Biochemist: The target is a bacterial DUF4326 domain-containing protein, and the site mixes aromatic side chains, acidic groups and glycines. How does an antibody Fv cover the greasy parts while satisfying the charges and backbone among them?

The target sequence is: MSSTPPIRVQRRRTKGWRKPNNCVIVTRPSRFGNPFTIAGAMEWGGAETTEQARKLCAHAFRSWLRGNRDYWMGAKADATRERILAGLPELRGKDLACYCPHPAEGEPDHCHAAVLLQLANEEPAQ

The starting Fv is: VH: EVQLVQSGAEVKKPGESLKISCKGSGYSLTEYLIGWVRQMPGKGLEWMGDIFPDISYTTYSEKFKVQVTISADKSISTAYLQWSSLKASDTAMYYCARNRERGDFFIGRALAYWGQGTLVTVSS VL: DIVMTQTPLSLSVTPGQPASISCRSSQSNNDDYDLIIEHWYLQKPGQSPQLLIYKKSNRASGVPDRFSGSGSGTDFTLKISRVEAEDVGVYYCSQDQPRLLTFGQGTKVEIK

The predicted pose of the binder on its target:
Amino acid sequence: MSSTPPIRVQRRRTKGWRKPNNCVIVTRPSRFGNPFTIAGAMEWGGAETTEQARKLCAHAFRSWLRGNRDYWMGAKADATRERILAGLPELRGKDLACYCPHPAEGEPDHCHAAVLLQLANEEPAQ
Amino acid sequence: EVQLVQSGAEVKKPGESLKISCKGSGYSLTEYLIGWVRQMPGKGLEWMGDIFPDISYTTYSEKFKVQVTISADKSISTAYLQWSSLKASDTAMYYCARNRERGDFFIGRALAYWGQGTLVTVSS
Amino acid sequence: DIVMTQTPLSLSVTPGQPASISCRSSQSNNDDYDLIIEHWYLQKPGQSPQLLIYKKSNRASGVPDRFSGSGSGTDFTLKISRVEAEDVGVYYCSQDQPRLLTFGQGTKVEIK
Repeated sequence: MSSTPPIRVQRRRTKGWRKPNNCVIVTRPSRFGNPFTIAGAMEWGGAETTEQARKLCAHAFRSWLRGNRDYWMGAKADATRERILAGLPELRGKDLACYCPHPAEGEPDHCHAAVLLQLANEEPAQ
Repeated sequence: EVQLVQSGAEVKKPGESLKISCKGSGYSLTEYLIGWVRQMPGKGLEWMGDIFPDISYTTYSEKFKVQVTISADKSISTAYLQWSSLKASDTAMYYCARNRERGDFFIGRALAYWGQGTLVTVSS
Repeated sequence: DIVMTQTPLSLSVTPGQPASISCRSSQSNNDDYDLIIEHWYLQKPGQSPQLLIYKKSNRASGVPDRFSGSGSGTDFTLKISRVEAEDVGVYYCSQDQPRLLTFGQGTKVEIK
């Protein structure tokens, strides 16, 4: 029984912060880490600001997990994608933590943990 | 040394099929894109599409996606550009080119290595 | 699709003088995900194109330092500090986005 939908949690570096119950940390070096980095987005992806880079990284991650090879292609990319997708059942119904600050009210959450939250809790398509 | 060597010039008639080739050497063929670029007589460059041979993943320019087929045979390090029915407007120089970047995150299409070109002439 | 527009389309330069070529990408629906990655190529007479500048400002291997690239947003510039006879040919800018590579129409550079 799930009385509340799972949420995206901000992992903090402050002393005393502890992972909540029923929560998975999905930052690197976890298998669920986003391979599309801020540095990569600025160096190779065309981003000129950190904000553009964050948006691009979250978008690339979502697109790639849904099968889009435009940002990263090859057998290594496919194997990494498959490993993450195979792990999504472990994330279903759990809060997911990353370091990203929460977005302003009404704004999209440009965080790979938000992508994983959506994908892990989606009903399978027919 | 990275080299891309293309098949020789072709003279064809409208309606005929054609498959031209681009053989790569001097690099790991499973880690790079091979693209095809058209240059019509006296005109500029047009990207037609590319292939990542490792997984036979093709990307086409919208303009060309129903006109040509791009393929590869990685066992002989060769990419192909193919028409099922040539038109006179297909008369052009065709280049293959390999991107600069390995197939890593945010793969790019800076075309660092180019074949010598294959001239295709289609006339009745 | 993105259109890359070069200015000028033809340029006649006295040897030893500077040259500058502008390239502008069309506006792409203000999509934060379709960022512009821009490159320059030179096609000398009778030759295959060669990569000159990649990612706006990086010189490709073997390219002399008299060539430089710059730009931001949708506006890009190639500069040749002192044009030499071997620099004649057609210069193409390009943009490089996922699923799409587009060339400008070319700028013919010749010596007068």

Structural biologist: Initially, heavy-chain CDR-H3 lies against target F36, W44, Y71 and W72, with CDR-H2 beside M73. The light chain meets the target's G45–G46 stretch and charges such as E43, E48 and D70. Numbering runs sequentially along each chain, without an antibody scheme. Every structure and change in binding here is computed, with nothing measured at the bench.

Biochemist: Estimate whether light-chain K56Y improves, impairs or maintains binding.

Structural biologist: It is predicted to impair it severely. This CDR-L2 lysine forms a salt bridge with target E48, whereas tyrosine only grazes G46. I infer that a neutral ring cannot make up for the charge pair. The starting design remains the incumbent, our best so far.

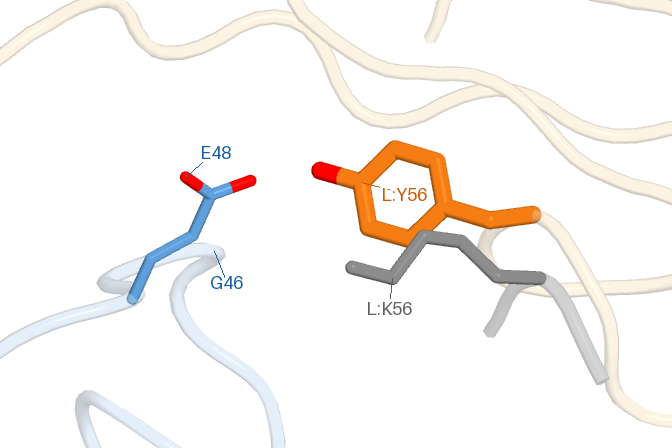
Light-chain K56Y is shown with target G46 and E48, with the old side chain gray, the new one orange and target residues blue. In every panel, a dashed line is a polar contact in that particular model; some don't hold up in repeat predictions, and the text doesn't count them.

Biochemist: Does heavy-chain R100F disrupt association with the target?

Structural biologist: No, predicted association is essentially unaffected. The CDR-H3 arginine only brushes target W44, and phenylalanine finds no lasting contact, although heavy-chain F106 picks up target A60. There seems little to lose or gain in this exchange, and the incumbent stays.

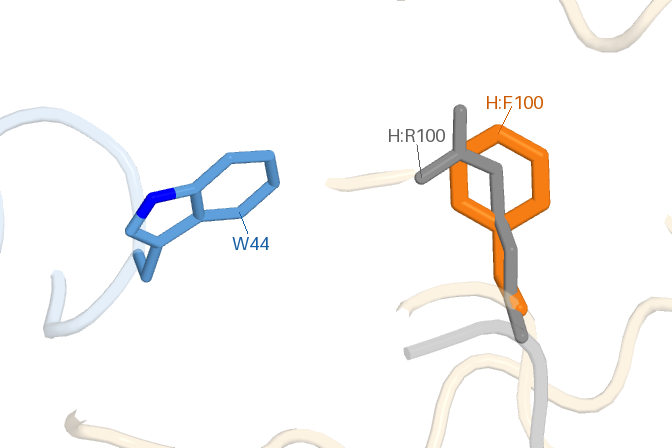
Heavy-chain R100F is shown with target W44.

Biochemist: Would swapping the incumbent for the variant with heavy-chain Y57P and light-chain I37L improve our hit?

Structural biologist: No, the prediction is a major setback. In the incumbent, heavy-chain Y57 in CDR-H2 rests against target R69 and M73 and hydrogen-bonds to D70, while light-chain I37 in CDR-L1 covers target G45 and G46. The variant cannot be placed reliably, so its contacts are unknown. Proline removes the ring and hydroxyl and restricts the backbone, a plausible cause, but I cannot separate its effect from the leucine's.

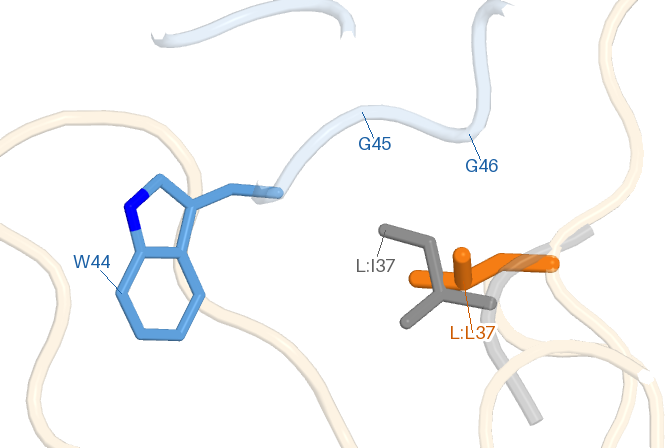
Light-chain I37L is shown with target W44, G45 and G46.

Biochemist: Before I order heavy-chain L33V and G103V with light-chain Y33V, does that combination hurt binding?

Structural biologist: No, it is predicted to be about neutral, and it isn't carried forward. Heavy-chain position 33 in CDR-H1 skims target M73 with either residue, and light-chain position 33 in CDR-L1 keeps target K55 and H59. Heavy-chain V103 settles against target M73, which glycine hardly reaches. Nearby, heavy-chain F106 gains target A60, but heavy-chain I107 loses its backbone hydrogen bond to target Y71. The gains and losses may cancel.

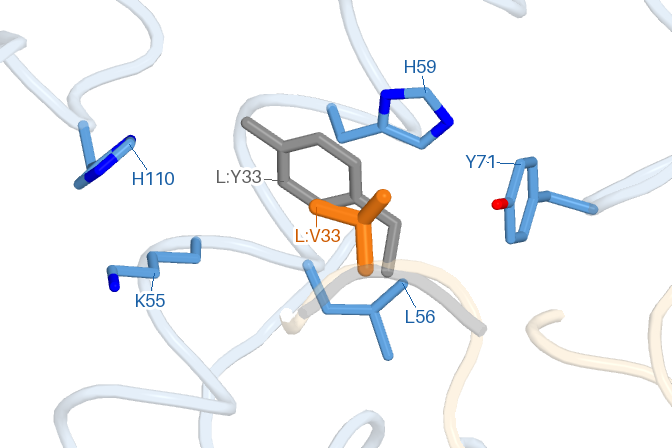
Light-chain Y33V is shown with target K55, L56, H59, Y71 and H110.

Biochemist: Would heavy-chain G108N with light-chain L35Y and R99T compromise the hold on the target?

Structural biologist: Unlikely; the hold is expected to tighten, and this becomes the incumbent. In CDR-L1, the tyrosine keeps leucine's contacts with target G46, A47 and Q52, reaches L56 and hydrogen-bonds to the Q52 backbone. The CDR-H3 asparagine brushes target W44, where glycine has no stable partner. In CDR-L3, threonine still touches target D70 but gives up arginine's salt bridge. The tyrosine is a tempting explanation, but the gain belongs to the set.

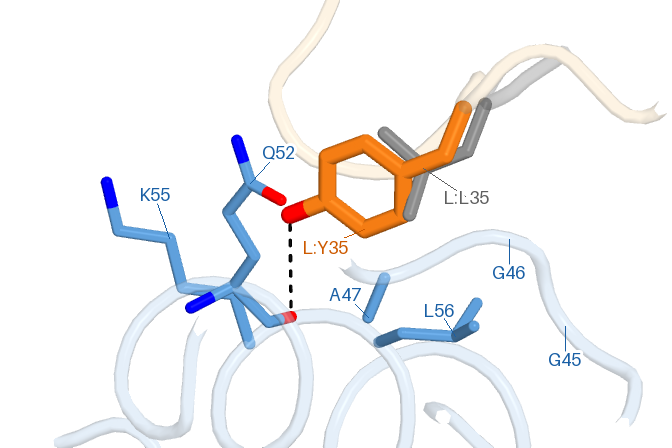
Light-chain L35Y is shown with target G46, A47, Q52 and L56 among its neighbours.

Biochemist: What is your estimate for heavy-chain D104G with F105G: is binding improved, impaired or maintained?

Structural biologist: Improved, by prediction, so both CDR-H3 glycines are carried forward. The aspartate only grazes target Y71 and W72, whereas its replacement makes a backbone-to-backbone hydrogen bond with T37. Removing the phenyl ring reduces packing against target P35, F36 and W72 to glancing contact.

The surroundings shift too. Heavy-chain R100 and N108 now lie against target W44, and heavy-chain R102 against target W72. Heavy-chain I55 leaves target R69, and heavy-chain F106 loses target G45 and its backbone bond to Y71. Glycine permits backbone angles that other residues disfavor, so the pair may let the loop settle better overall.

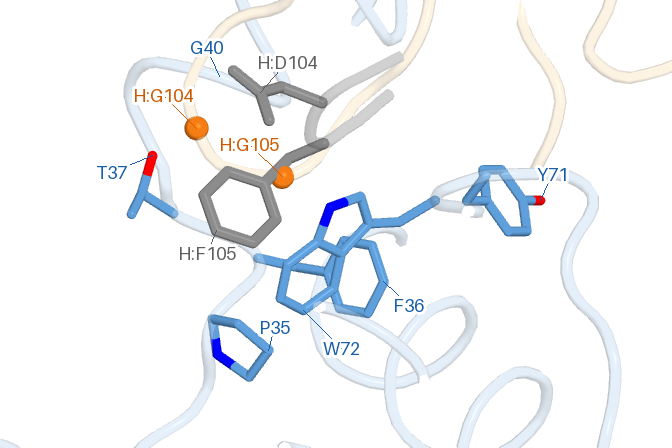
Heavy-chain D104G and F105G are shown with target P35, F36, T37, G40, Y71 and W72.

Biochemist: Does heavy-chain I107Y disrupt the association?

Structural biologist: Yes, modelled association is badly disrupted, so isoleucine stays. In CDR-H3 it lies against target Y71 and M73 and bonds to the Y71 backbone. Tyrosine keeps that bond and the M73 contact, adds a hydrogen bond to the M73 backbone, and trades packing on Y71 for W72. Light-chain Y35 gains target L56, while light-chain D34 loses a hydrogen bond to target Y71. The ring may be too bulky to sit well, though these contacts don't explain so large a drop.

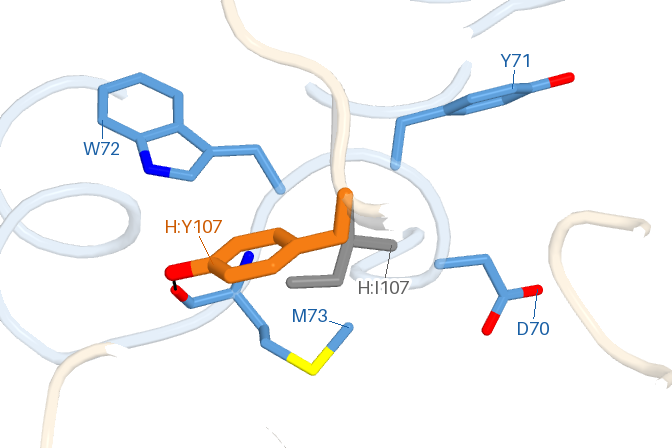
Heavy-chain I107Y is shown with target D70, Y71, W72 and M73.

Biochemist: Would trading the incumbent for heavy-chain I55R plus light-chain Y35L give us a better hit?

Structural biologist: No, it is computed to be a lateral change, and the incumbent stands. In CDR-H2, arginine keeps isoleucine's contact with target A75, loses G74 and forms a salt bridge with D78. Heavy-chain Y57 switches its hydrogen bond from target D70 to D78. The restored leucine touches target G46 and Q52, as tyrosine does, plus A47. Meanwhile, light-chain D34 and I37 lose target Y71 and W44, respectively, which may offset the new charge pair.

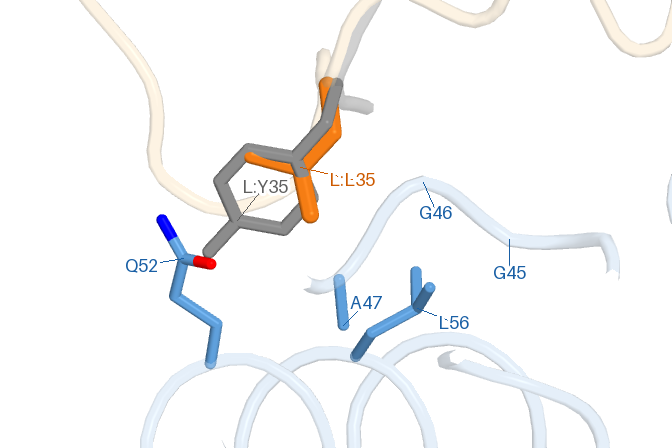
Light-chain Y35L is shown with target G45, G46, A47, Q52 and L56.

Biochemist: Before heavy-chain I107R goes on the order sheet, does it hurt binding?

Structural biologist: Yes, predicted binding suffers greatly. Arginine retains isoleucine's contacts with target Y71 and M73, and adds a salt bridge to D70 and a hydrogen bond to its backbone. Elsewhere, light-chain Y35 gains target L56 and heavy-chain I55 loses target A75. The contacts alone don't account for the result. Since tyrosine also fares poorly, I suspect this position needs a compact, nonpolar side chain, with added polar bonds failing to repay the cost of shedding water.

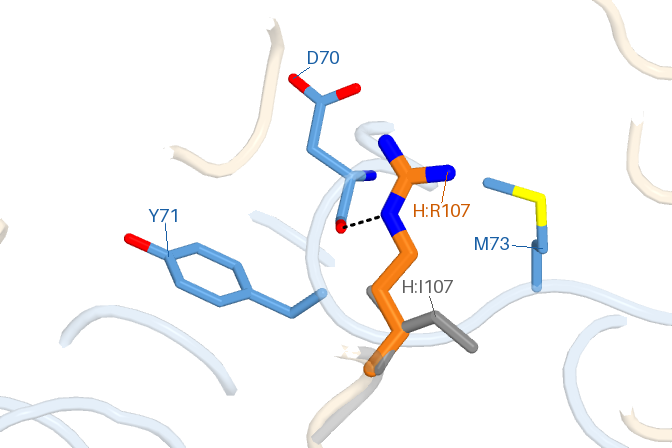
Heavy-chain I107R is shown with target D70, Y71 and M73.

Biochemist: Would heavy-chain R102W with F106R compromise the hold?

Structural biologist: Yes, the expected hold is far weaker, and no trustworthy arrangement of the complex emerges. In the incumbent's CDR-H3, R102 lies against target W72 and hydrogen-bonds to the M73 backbone. Heavy-chain F106 nestles among target F36, G40, A41, L56, C57, A60 and Y71. Putting a charge into that largely nonpolar pocket is probably costly, although the tryptophan could contribute as well.

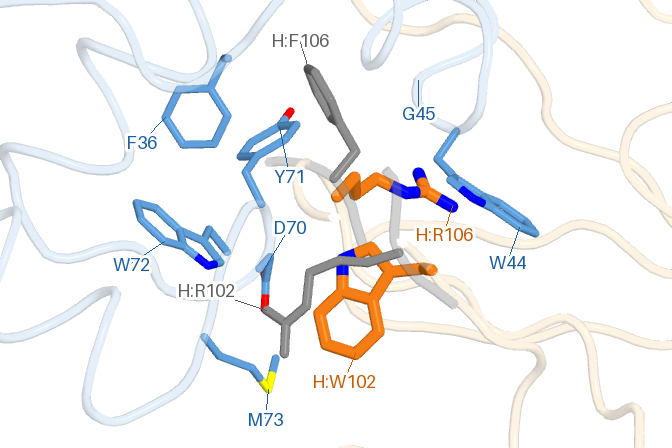
Heavy-chain R102W and F106R are shown with target residues including F36, W44, Y71, W72 and M73.

Biochemist: Estimate whether light-chain Y35A improves, impairs or maintains binding.

Structural biologist: It is predicted to maintain it, so the incumbent keeps its tyrosine. Alanine touches target E48 in place of G46 and Q52. Light-chain D32 and Y33 take up target Q52, and light-chain K55 bonds to the target M42 backbone, while some contact with target W44 and Y71 is lost. Neighbours apparently compensate, and the ring looks dispensable in this background.

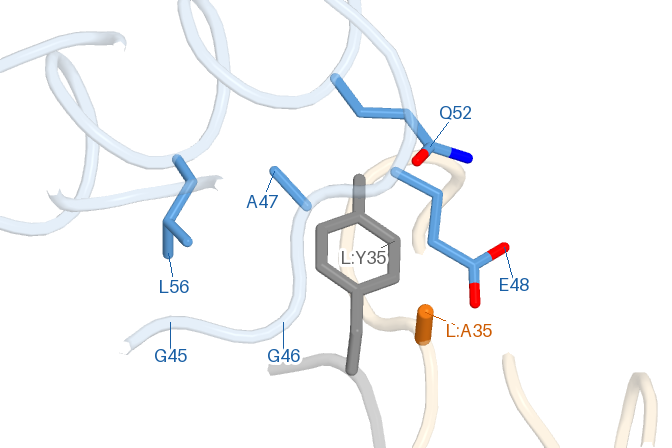
Light-chain Y35A is shown with target G45, G46, A47, E48, Q52 and L56.

Biochemist: Does heavy-chain G103P disrupt the Fv's association with the target?

Structural biologist: Yes, the prediction is a severe disruption. Glycine lightly touches target G40, E43 and W44, while proline makes no persistent contact. Next door, heavy-chain G104 loses its backbone bond to target T37, suggesting that proline's rigidity distorts CDR-H3. Light-chain Y35 gains target L56, and light-chain D34 loses its bond to target Y71, though neutral variants lose that too.

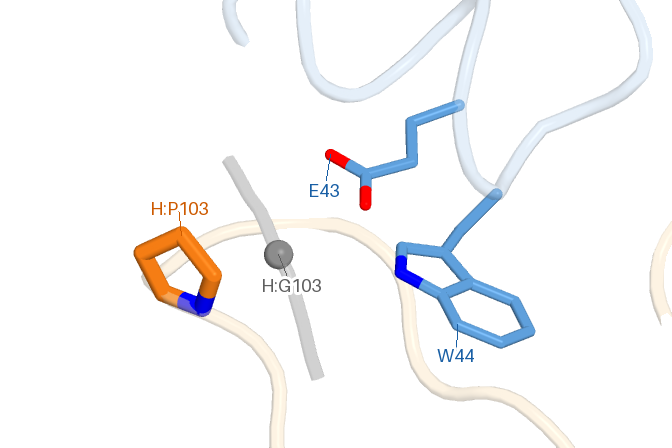
Heavy-chain G103P is shown with target E43 and W44.

Biochemist: Would replacing the incumbent with the heavy-chain F106V and N108F variant improve our hit?

Structural biologist: No, a large setback is predicted, with no dependable placement from which to read new contacts. Valine may underfill the pocket that phenylalanine occupies between target F36, L56 and Y71. The new ring could also crowd target W44, where asparagine rests. Either mutation, or both, could be responsible.

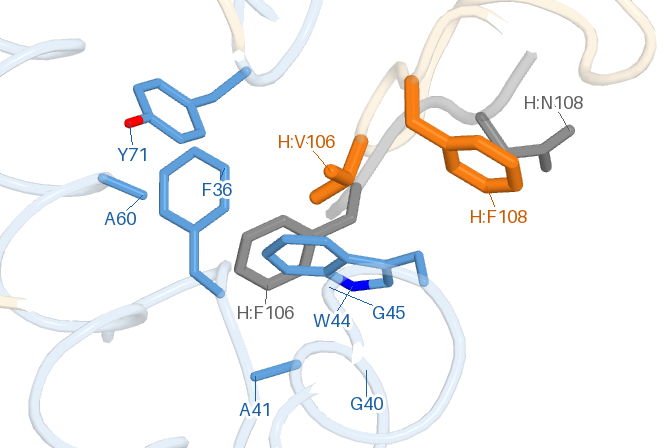
Heavy-chain F106V and N108F are shown with target F36, G40, A41, W44, G45, A60 and Y71.

Biochemist: Before I put heavy-chain G103K on the order sheet, does it hurt binding?

Structural biologist: No, it is predicted to help, and the variant becomes the incumbent. Lysine packs against target G40 and E43, which glycine only skims, although light-chain K55 loses contact with target W44. The long side chain probably covers more of that helix. Its charge may also suit the acidic E43, but no salt bridge appears between them.

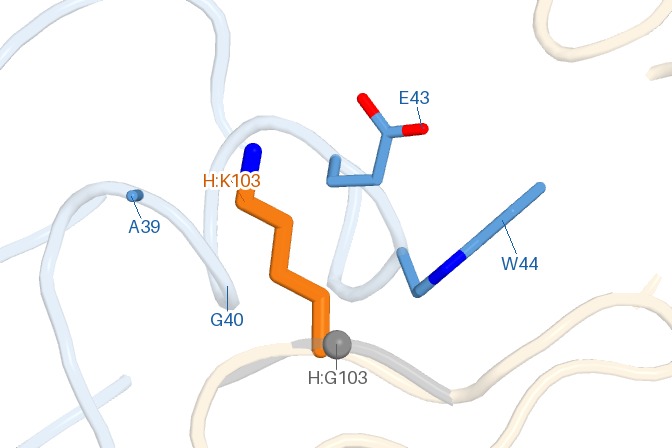
Heavy-chain G103K is shown with target A39, G40, E43 and W44.

Biochemist: Which design is best overall?

Structural biologist: That one, carrying heavy-chain G103K, D104G, F105G and G108N with light-chain L35Y and R99T. Its predicted binding is far better than the starting design's, and its interface is modelled with confidence.

Its sequence is: VH: EVQLVQSGAEVKKPGESLKISCKGSGYSLTEYLIGWVRQMPGKGLEWMGDIFPDISYTTYSEKFKVQVTISADKSISTAYLQWSSLKASDTAMYYCARNRERKGGFINRALAYWGQGTLVTVSS VL: DIVMTQTPLSLSVTPGQPASISCRSSQSNNDDYDYIIEHWYLQKPGQSPQLLIYKKSNRASGVPDRFSGSGSGTDFTLKISRVEAEDVGVYYCSQDQPTLLTFGQGTKVEIK

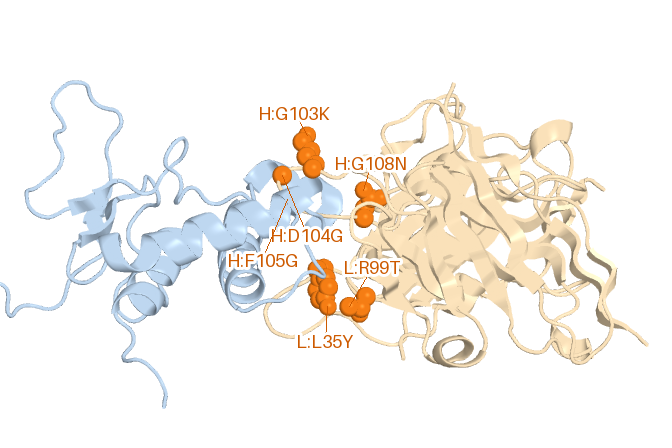
The whole final complex is shown with the target pale blue, the binder pale orange and side chains that differ from the start as orange spheres.

Biochemist: So what does this target want from a binder?

Structural biologist: The predictions favor a heavy-chain CDR-H3 with phenylalanine at 106 filling the nonpolar pocket and a compact isoleucine at 107 against target Y71 and M73. Just before those, they favor lysine at heavy-chain 103 beside target E43, and glycines at 104 and 105, tried only as a pair, with the backbone bonding to target T37. Around that core, they favor a positive light-chain K56 opposite target E48 and keeping the aromatic heavy-chain Y57. Light-chain position 35 tolerates large or small side chains.

They disfavor proline at heavy-chain 103, tyrosine or arginine at heavy-chain 107 despite the extra polar bonds, and tyrosine at light-chain 56. Proline at heavy-chain 57 and a small or charged residue at heavy-chain 106 also look risky, though that evidence comes only from paired mutations.